# Reading a Two-Helix Interface on a RING-Type E3 Ubiquitin Transferase

The target is a RING-type E3 ubiquitin transferase from Fagales, the plant order that includes oaks and birches; the sequence may be one domain of it. The binder is a minibinder, a small helical protein of 94 residues.

Target sequence: MESVYQYHCWEDQNDVPNRTTQLPCHCFLIRLYFCHVLRLEYPQRNLVPLTSFNQSTLVPCNAFFAVGPTILANIFSDTGVPQDFLDTATPSILSFASVMFNDARNIGRVLFPIAVFVLVVTPYDERDQIDRAIRESMEARTVKTVPAAKSSIDGLKKVRIDDFCSIRECSICLEEFCDGLEVVCLPCLHLYHKDCIVKWLHTSHLCPLCRFPMPT

Starting binder sequence: DIIKRLRDLIRRLEDGDDENELFDEFFSIMAQLYDFYFPDDDDDDDDDDKEEFFMLMIEIAYLMFNDGDGRRELIDKLKYILEAVEDRERRRRR

A model of the two together, with the target as the first chain:
Amino acid sequence: MESVYQYHCWEDQNDVPNRTTQLPCHCFLIRLYFCHVLRLEYPQRNLVPLTSFNQSTLVPCNAFFAVGPTILANIFSDTGVPQDFLDTATPSILSFASVMFNDARNIGRVLFPIAVFVLVVTPYDERDQIDRAIRESMEARTVKTVPAAKSSIDGLKKVRIDDFCSIRECSICLEEFCDGLEVVCLPCLHLYHKDCIVKWLHTSHLCPLCRFPMPT
Amino acid sequence: DIIKRLRDLIRRLEDGDDENELFDEFFSIMAQLYDFYFPDDDDDDDDDDKEEFFMLMIEIAYLMFNDGDGRRELIDKLKYILEAVEDRERRRRR
């Protein structure tokens, strides 16, 4: 269940419009691109975005070399990354900046654009959620289950497997999604064969994977 | 021209170039595509398309970081995004 933190740092090749003529000193322009995703593994591999943003910070080069760790900690403050990540990434980013600043090809340059992309992947074990849904469905049958409303079943949203979906199998029948079989997506974004989920929803209004309640 | 850069990246991956040598170009292209499709002045007409594009870019970034035996999948996804970008450019020029 531990999150994985990945980053890449490079010289930003995008043109910065004419602000170099108004800078009071040599500056790094640090552009952070941050994305945190939840990775579902079972039954379907899928990435679900939790948080994303980007921001730019203009930092005098002398300040960055003098108190760079403090500046980077502030830049990363809204990302929620742990100190272990900062301890690893900070020296790497500062070294990149130093190499860039001291490169002879950059003599006369006043603006040094640095981009940093951070991807946080939090694995999510759907097997625990599936086991819980199975137990709760069986308990509901001993206490009584409630079917989904016909209008909710009739309104199920069809999807195409070719729509950038990494999910490959139906968790009800455990068969792969194939061309020619209809696949539907519940409001909770879980995918099933149409026939499988319709049969399930006539018995229980709850998503088999996450127990999202369909209207009754 | 971002389209030419993306075509060149795909060709280099197909030619078997080392992915580590391509990281800077790949992330530069991703950042430019992100800025192009999600400018500060959003156009609400394309919200569903923007979200799909963003997720594709994230999936591609994930594959770049987690390169097992997935080079074919990476190339296929990049080709798909290339076609989508070419279609958007044709519509914008009309």
């Amino acid at each position: 269940m531990e999150s994985v933190y990945q980053y890449h740092c490079w010289e930003d090749q995008n043109d910065v419009p004419n602000r170099t003529t108004q800078l009071p000193c040599h500056c790094f322009l640090i552009r952070l691109y941050f994305c945190h995703v939840l990775r579902l593994e079972y039954p379907q591999r899928n990435l679900v975005p939790l948080t994303s943003f980007n921001q730019s910070t203009l930092v005098p080069c002398n300040a960055f070399f003098a108190v760079g760790p403090t500046i980077l900690a502030n830049i990363f403050s809204d990302t929620g990354v742990p100190q272990d990540f900062l301890d690893t990434a900070t020296p790497s980013i500062l070294s990149f900046a130093s190499v860039m600043f001291n490169d002879a090809r950059n003599i006369g340059r006043v603006l040094f654009p640095i981009a940093v992309f951070v991807l946080v992947v939090t694995p999510y074990d759907e097997r625990d959620q599936i086991d819980r849904a199975i137990r709760e469905s069986m308990e509901a049958r001993t206490v009584k289950t409630v079917p989904a409303a016909k209008s909710s079943i009739d309104g199920l949203k069809k999807v195409r497997i070719d729509d950038f979906c990494s999910i490959r199998e139906c968790s009800i029948c455990l068969e792969e999604f194939c061309d020619g079989l209809e696949v539907v997506c519940l409001p909770c974004l879980h995918l099933y064969h149409k026939d499988c989920i319709v049969k399930w929803l006539h018995t229980s209004h709850l998503c088999p994977l996450c127990r999202f309640p369909m209207p009754t | 021209d971002i389209i030419k850069r993306l075509r060149d990246l795909i060709r280099r991956l197909e030619d078997g170039d080392d992915e580590n040598e391509l990281f800077d170009e790949f992330f530069s292209i991703m950042a430019q595509l992100y800025d192009f499709y999600f400018p500060d002045d959003d156009d609400d007409d394309d919200d569903d398309d923007k979200e799909e594009f963003f997720m594709l870019m994230i999936e591609i970034a994930y594959l770049m970081f987690n390169d097992g035996d997935g080079r074919r999948e990476l190339i296929d996804k990049l080709k798909y995004i290339l076609e989508a970008v070419e279609d958007r450019e044709r519509r914008r020029r009309r």

## The site

The binder sits on a patch of target strands. Nonpolar and aromatic target residues, among them Tyr7, Trp10, Tyr33, Cys35, Leu47, Phe117 and Leu119, make up much of it. Polar and charged residues are mixed in: Gln6, His8, Arg31, Arg39 and Asn54 on strands, Asp12, Asn14 and Arg45 in loops.

Helices 2 and 3 of the binder supply most of the contacts, and helix 4 adds a salt bridge from Glu73 to the target's Arg45. All structures and binding effects described here are computed, not measured, and whether any of these designs really binds is unknown.

In each problem, the parent is the best design so far. Try to answer before reading on.

## Helices 2 and 3 across the strands

What happens when a mutant of the starting design carries phenylalanine in place of Met30 and serine in place of Ala31, both on helix 2, and valine in place of Ile58 on helix 3?

Prediction: the modelled interaction gets stronger, and this mutant becomes the new parent. Met30 has no steady target contact, whereas Phe30 packs against the target's Tyr33 and Phe117. Ser31 makes only slight contact with its surroundings, where Ala31 packed on Tyr33. Val58 keeps the contact with Cys35 and adds Phe117. Elsewhere, binder Tyr34 gains a hydrogen bond to Asn54, while Asp24 loses Trp10 and Met55 loses Leu47. The new aromatic contacts of Phe30 probably help, but the three substitutions come together and their shares can't be separated.

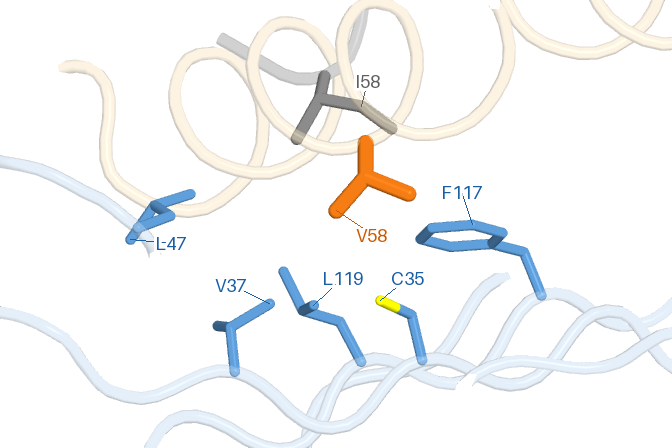
Valine in place of Ile58, with the old side chain in gray, the new one in orange and target residues Cys35, Val37, Leu47, Phe117 and Leu119 in blue. Only one of the repeated predictions is pictured each time, with dashes for its possible hydrogen bonds; the text counts only contacts that most of the models share.

What if the parent's helix 2 takes asparagine in place of Phe27, leucine in place of Ser28 and tryptophan in place of Tyr34?

Prediction: this mutant is expected to bind far more weakly, and the parent stays. In the parent, Phe27 packs on the target's His8, Trp10 and Phe117, Ser28 lies near Trp10 and Asn14, and Tyr34 both packs on and hydrogen-bonds to Asn54 while also packing on Tyr33. The model finds no trustworthy placement for the mutant, so its new contacts can't be read. A likely contributor is Asn27, which puts a polar side chain where an aromatic one met two aromatic target residues. No substitution is tested alone here.

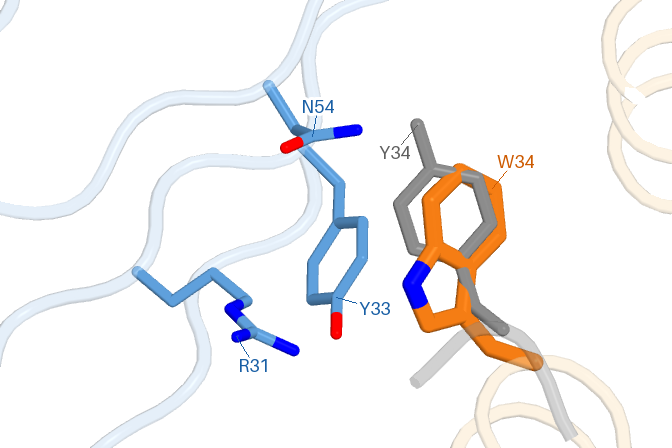
Tryptophan in place of Tyr34, with target residues Arg31, Tyr33 and Asn54.

## The aromatic position on helix 3

What does a single substitution on helix 3, leucine in place of Phe65, do to the parent?

Prediction: it destabilizes the modelled complex, so Phe65 is kept. Phe65 packs on five target residues: Gln6, Tyr7, His8, Phe117 and Leu119. Leu65 still reaches Gln6, Phe117 and Leu119, and its backbone gains a hydrogen bond to Gln6, but the contacts with Tyr7 and His8 are gone. Leucine is smaller and has no aromatic ring, which probably explains the loss. Because nothing else changes, the effect belongs to this position.

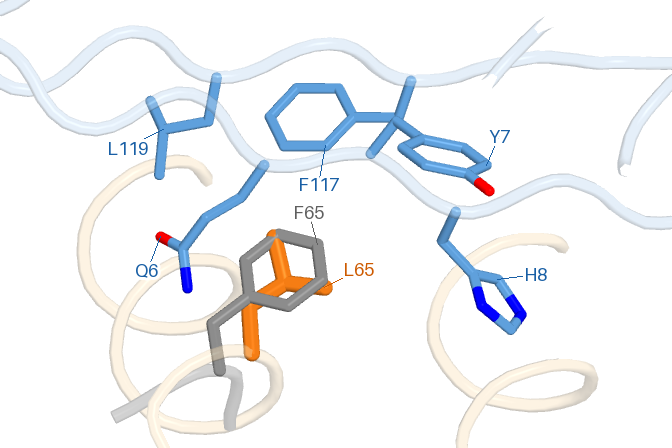
Leucine in place of Phe65, with target residues Gln6, Tyr7, His8, Phe117 and Leu119.

## The His8 edge and the end of helix 4

How does the parent respond to asparagine in place of Phe23 and serine in place of Asp24, both on helix 2, together with leucine in place of Asn66 on helix 3?

Prediction: affinity is expected to stay about the same, and the parent is not replaced. That is surprising from the direct contacts. Phe23 packs on the target's His8, Asp24 hydrogen-bonds to His8, and Asn66 hydrogen-bonds to Gln6; all three replacements lack a steady target contact. Other contacts appear, however: the backbone of Phe27 hydrogen-bonds to Trp10, Phe30 packs on Trp10, and Ser31 hydrogen-bonds to Tyr33. These gains may offset the losses, though the model doesn't prove it.

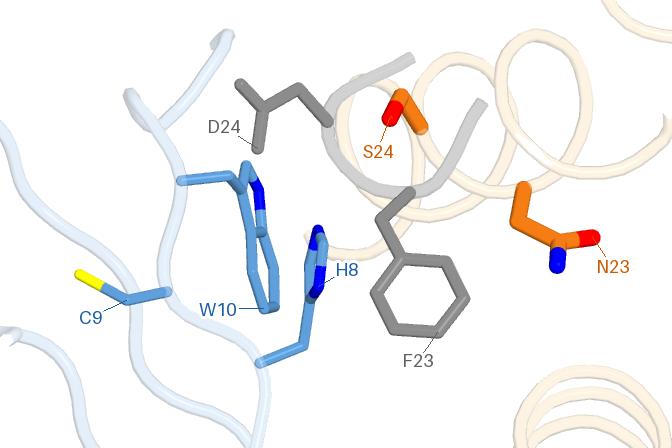
Serine in place of Asp24 and asparagine in place of Phe23, with target residues His8, Cys9 and Trp10.

What follows from glutamine in place of Arg92, near the end of helix 4?

Prediction: the computed binding is essentially unchanged, and the parent remains. Neither Arg92 nor Gln92 has a steady contact with the target. The substitution removes a positive charge, but at a position this far from the interface that seems to matter little.

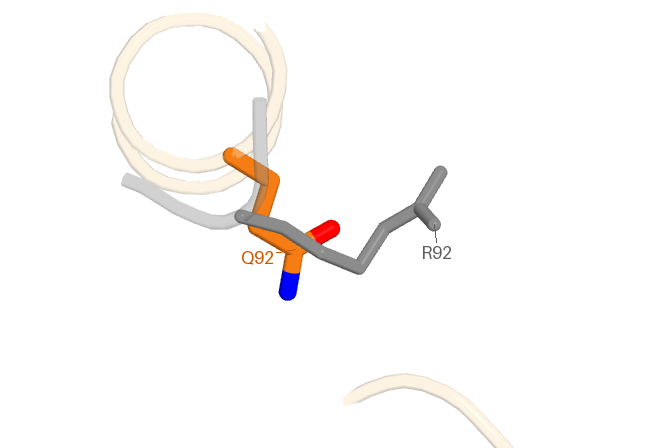
Glutamine in place of Arg92, with no target residue close enough to be drawn.

What is the effect of isoleucine in place of Phe23, made alone on helix 2?

Prediction: this mutant is predicted to bind more tightly than the parent, and it takes over as the new parent. The direct contact actually shrinks, since Phe23 packs on the target's His8 and Ile23 only grazes it. The gains lie farther along the helix, where the backbone of Phe27 now hydrogen-bonds to Trp10 and Phe30 packs on Trp10 as well. The improvement may come from those contacts, but the model doesn't show how residue 23 brings them about.

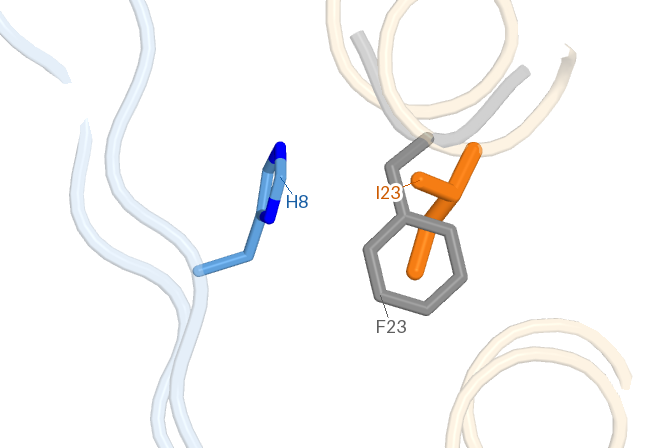
Isoleucine in place of Phe23, with target residue His8.

## Aromatic and charged positions on three helices

Can the parent take leucine in place of Phe30 on helix 2, histidine in place of Phe65 on helix 3 and arginine in place of Glu73 on helix 4?

Prediction: the complex is strongly destabilized in the model, and the parent stands. Phe30 packs on the target's Trp10, Tyr33 and Phe117, Phe65 covers its five-residue patch, and Glu73 forms a salt bridge with Arg45. With no dependable pose for the mutant, the replacements can't be traced. Arg73 would at least set like charge against Arg45, a plausible part of the trouble, but the blame can't be divided among the three.

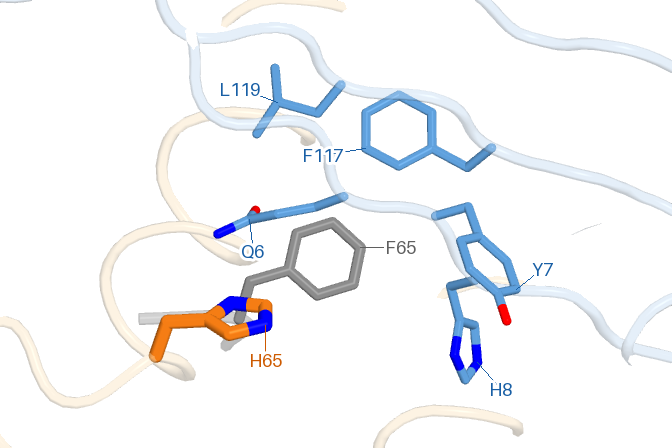
Histidine in place of Phe65, with target residues Gln6, Tyr7, His8, Phe117 and Leu119.

What if helix 2 carries glutamate in place of Ser31 and asparagine in place of Asp35, while helix 3 carries methionine in place of Phe65?

Prediction: the mutant is inferior to the parent in the modelled ranking and is set aside. Ser31 hydrogen-bonds to the target's Asp12 and Tyr33; Glu31 keeps the bond to Tyr33 but brings a negative charge close to Asp12. Asp35 has a salt bridge with Arg31 and a hydrogen bond to Asn14, and Asn35 retains only a hydrogen bond to Arg31. Met65 loses His8 and Leu119, and the contacts of Phe27's backbone and Phe30 with Trp10 vanish too. Unfavorable charge pairing probably contributes, alongside the change at 65.

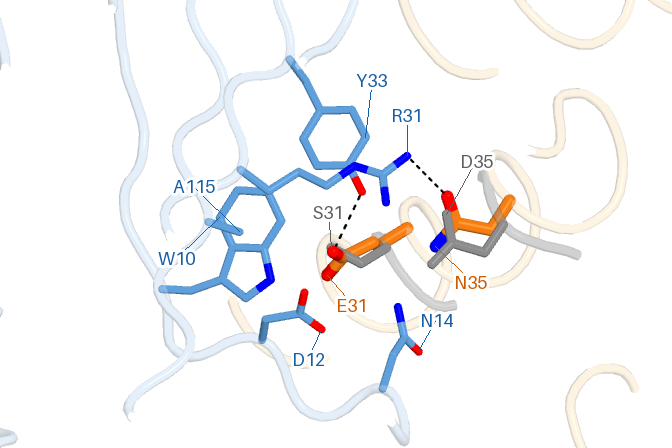
Glutamate in place of Ser31 and asparagine in place of Asp35, with target residues Trp10, Asp12, Asn14, Arg31, Tyr33 and Ala115.

How does the parent fare with tyrosine in place of Phe27 on helix 2, plus arginine in place of Tyr62 and aspartate in place of Asn66 on helix 3?

Prediction: affinity is expected to drop sharply, and the parent is retained. Tyr62 is a broad contact, packing on the target's Arg39, Arg45, Leu47, Leu119 and Val121 and hydrogen-bonding to Arg39. Phe27 packs on His8, Trp10 and Phe117, and Asn66 hydrogen-bonds to Gln6. The mutant's pose is too uncertain to say what replaces these contacts. Arg62 would place positive charge near two target arginines, which likely hurts, but the other two substitutions may also matter.

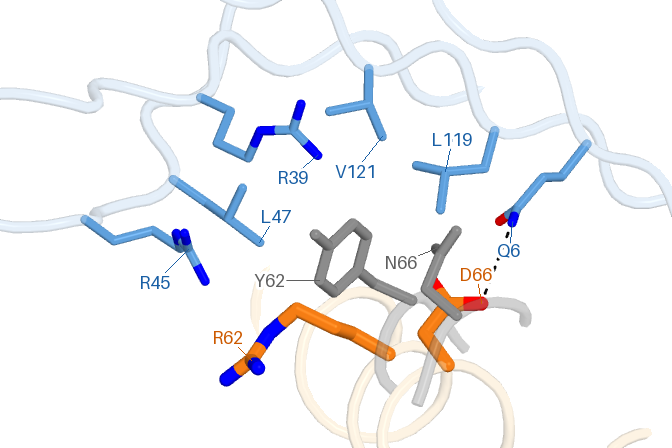
Arginine in place of Tyr62 and aspartate in place of Asn66, with target residues Gln6, Arg39, Arg45, Leu47, Leu119 and Val121.

What do three substitutions on helix 3 do together: methionine in place of Phe54, tryptophan in place of Phe65 and methionine in place of Asn66?

Prediction: the modelled interaction gets much weaker, so the parent is unchanged. Phe54 packs on the target's Cys35 and Ser52, while Met54 packs on Tyr33 instead. Trp65 keeps most of Phe65's contacts but loses His8. Met66 lacks the hydrogen bond to Gln6 and only brushes Arg45. Val58 gains Leu119, yet Ala61 loses Phe117, and binder Asp35 ends up close to the target's Asp12. That pairing of like charges may add to the penalty, but no one contact accounts for a loss this large.

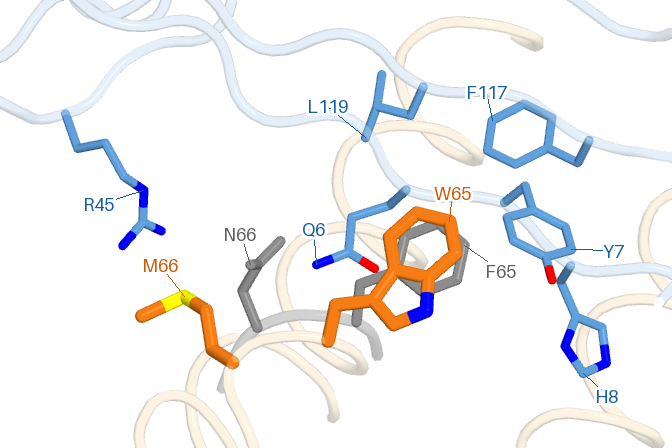
Tryptophan in place of Phe65 and methionine in place of Asn66, with target residues Gln6, Tyr7, His8, Arg45, Phe117 and Leu119.

## The chain start and the polar contacts

What does glycine in place of Asp1, in the loop that begins the binder, change?

Prediction: there is next to no difference in expected affinity, and the parent is kept. Residue 1 has no steady target contact before or after. Losing a negative charge here seems to have little consequence because the position lies away from the interface.

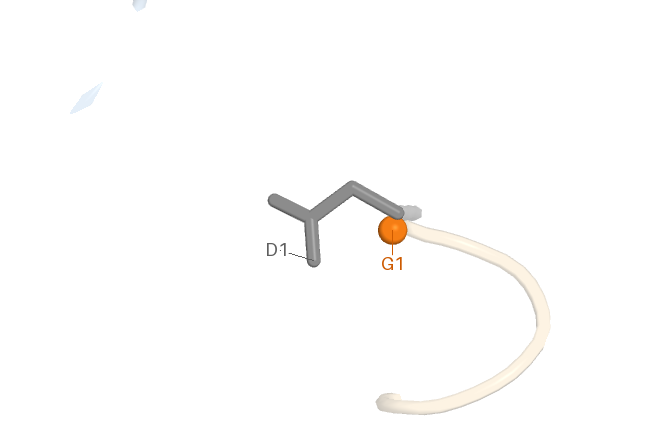
Glycine in place of Asp1, with no target residue close enough to be drawn.

What if the parent receives glycine in place of Asp24 and aspartate in place of Ser31 on helix 2, and methionine in place of Tyr62 on helix 3?

Prediction: this mutant is predicted to bind far more weakly, and the parent holds its place. The parent's Asp24 hydrogen-bonds to the target's His8, Ser31 to Asp12 and Tyr33, and Tyr62 to Arg39 while packing on four further residues. The model can't place the mutant reliably, so no new contacts can be listed. Met62 has neither a hydroxyl nor an aromatic ring, which may well cost binding, but this combination doesn't isolate it.

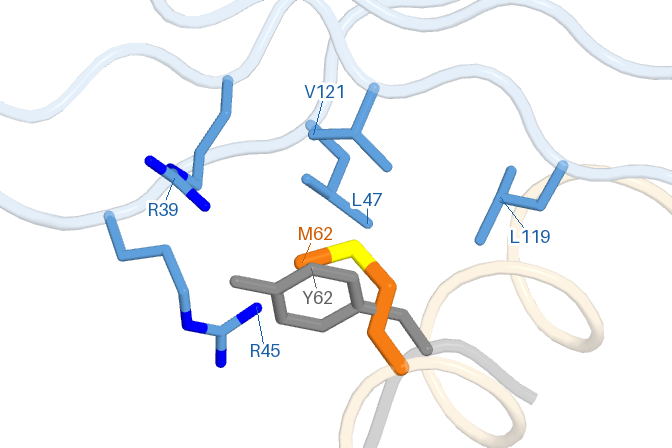
Methionine in place of Tyr62, laid onto the earlier design's pose, with target residues Arg39, Arg45, Leu47, Leu119 and Val121.

## The middle of helix 2 and the face of helix 3

How does helix 2 of the parent tolerate threonine in place of Ile23, tryptophan in place of Phe27 and glutamate in place of Phe30?

Prediction: the complex is heavily destabilized by computation, and the parent carries on. Ile23 touches the target's His8 only lightly, but Phe27 and Phe30 both pack on Trp10 and Phe117, with His8 and Tyr33 as further partners. Once again the mutant has no reliable pose. Glu30 would put a charged side chain among aromatic target residues, a probable source of harm, though Trp27 and Thr23 can't be cleared.

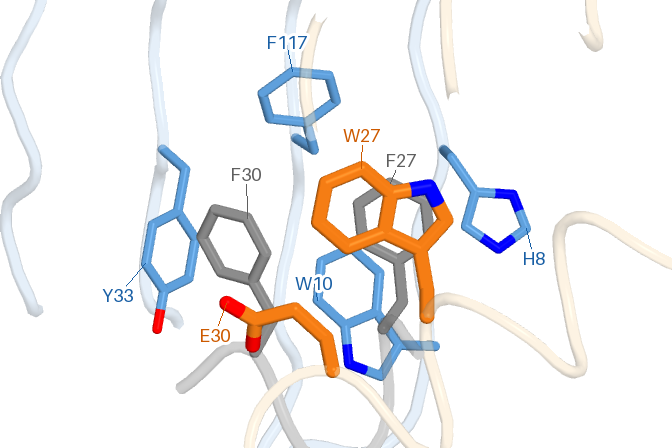
Tryptophan in place of Phe27 and glutamate in place of Phe30, with target residues His8, Trp10, Tyr33 and Phe117.

What happens when helix 3 carries leucine in place of Phe54, alanine in place of Val58 and threonine in place of Phe65?

Prediction: expected affinity falls steeply, and the parent is not replaced. The binder also shifts on the target. Leu54 keeps Ser52 and picks up Tyr33 and Phe53 but loses Cys35; Ala58 keeps Cys35 and loses Phe117. Thr65 hydrogen-bonds to Gln6 but gives up all of Phe65's packing. Met55 gains Val37 and Val48, while Ala61 loses Phe117 and Tyr62 loses Arg45 and Leu119. All three new side chains are smaller, so reduced nonpolar contact is a reasonable shared explanation.

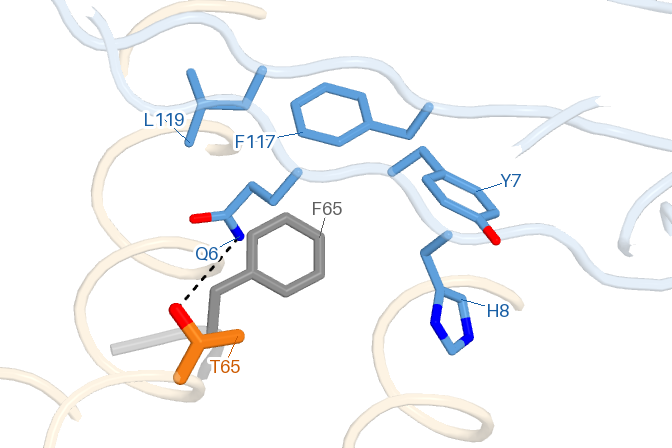
Threonine in place of Phe65, with target residues Gln6, Tyr7, His8, Phe117 and Leu119.

## Back to the His8 and Trp10 edge

Does it matter if asparagine stands in place of Asp24 on helix 2?

Prediction: binding is modelled as roughly equal, and the parent stays. Asp24 hydrogen-bonds to the target's His8, and so does Asn24. The two side chains are close in size, and the negative charge appears unnecessary for this contact.

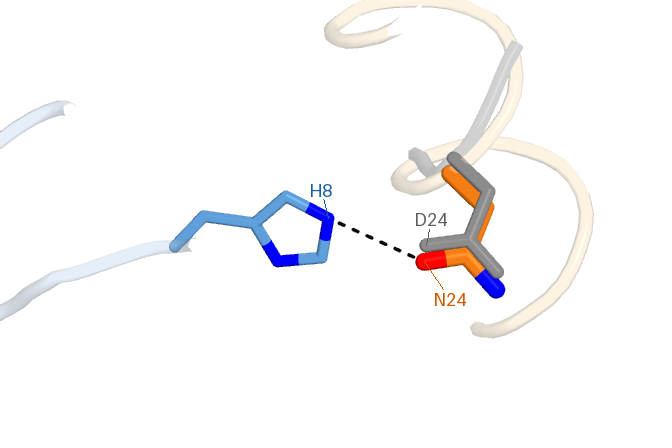
Asparagine in place of Asp24, with target residue His8.

What if helix 2 takes alanine in place of Phe27, glycine in place of Ser28 and glutamate in place of Asp35?

Prediction: the mutant is expected to have reduced affinity, and the parent remains the best design. Ala27 keeps its packing and backbone hydrogen bond with the target's Trp10 but loses His8 and Phe117. Gly28 touches Trp10 lightly and no longer reaches Gln13. Glu35 preserves the salt bridge with Arg31, yet only packs on Asn14 where Asp35 hydrogen-bonds to it. The small, ringless Ala27 is a likely contributor, not a proven one.

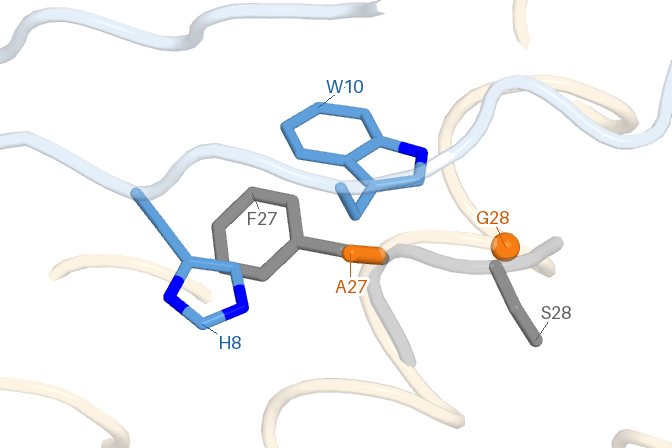
Alanine in place of Phe27 and glycine in place of Ser28, with the old binder laid onto the new pose and target residues His8 and Trp10.

## The best design

The overall best is the starting design with Ile23, Phe30, Ser31 and Val58. It is predicted to bind more tightly than the start, with a confidently modelled interface.

Final binder sequence: DIIKRLRDLIRRLEDGDDENELIDEFFSIFSQLYDFYFPDDDDDDDDDDKEEFFMLMVEIAYLMFNDGDGRRELIDKLKYILEAVEDRERRRRR

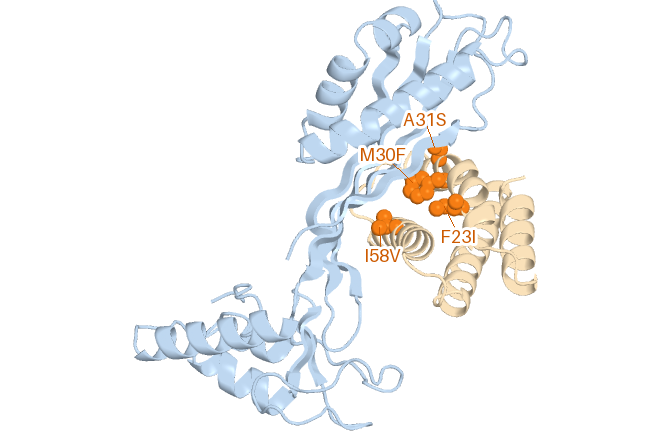
The whole final complex, with the target in pale blue, the binder in pale orange, and the side chains that differ from the start as orange spheres.

## What this target wants from a binder

The predictions favor an aromatic core. Phe65 has the clearest support: leucine alone weakens the modelled complex, and histidine, methionine, tryptophan and threonine all appear in mutants that do worse. Phe27, Phe30, Phe54, Tyr34 and Tyr62 also look worth keeping, since every replacement tried for them in the improved designs belongs to a losing mutant, but always with other substitutions. Val58 arrives in a favorable group, and alanine there in an unfavorable one.

Charge should match the target. Asp35 faces Arg31 and Glu73 faces Arg45, so acids suit both places. Near Asp12, the small, uncharged Ser31 looks safer than glutamate or aspartate. Extra positive charge near Arg39 and Arg45 is best avoided. These charge lessons also rest on combined substitutions.

The His8 edge is more forgiving. Isoleucine alone is favored over phenylalanine at 23, and asparagine alone serves about as well as aspartate at 24. Position 66 remains unsettled: leucine sits in a neutral group, aspartate and methionine in poor ones. Positions 1 and 92 lie away from the interface, and the single substitutions tried there change little.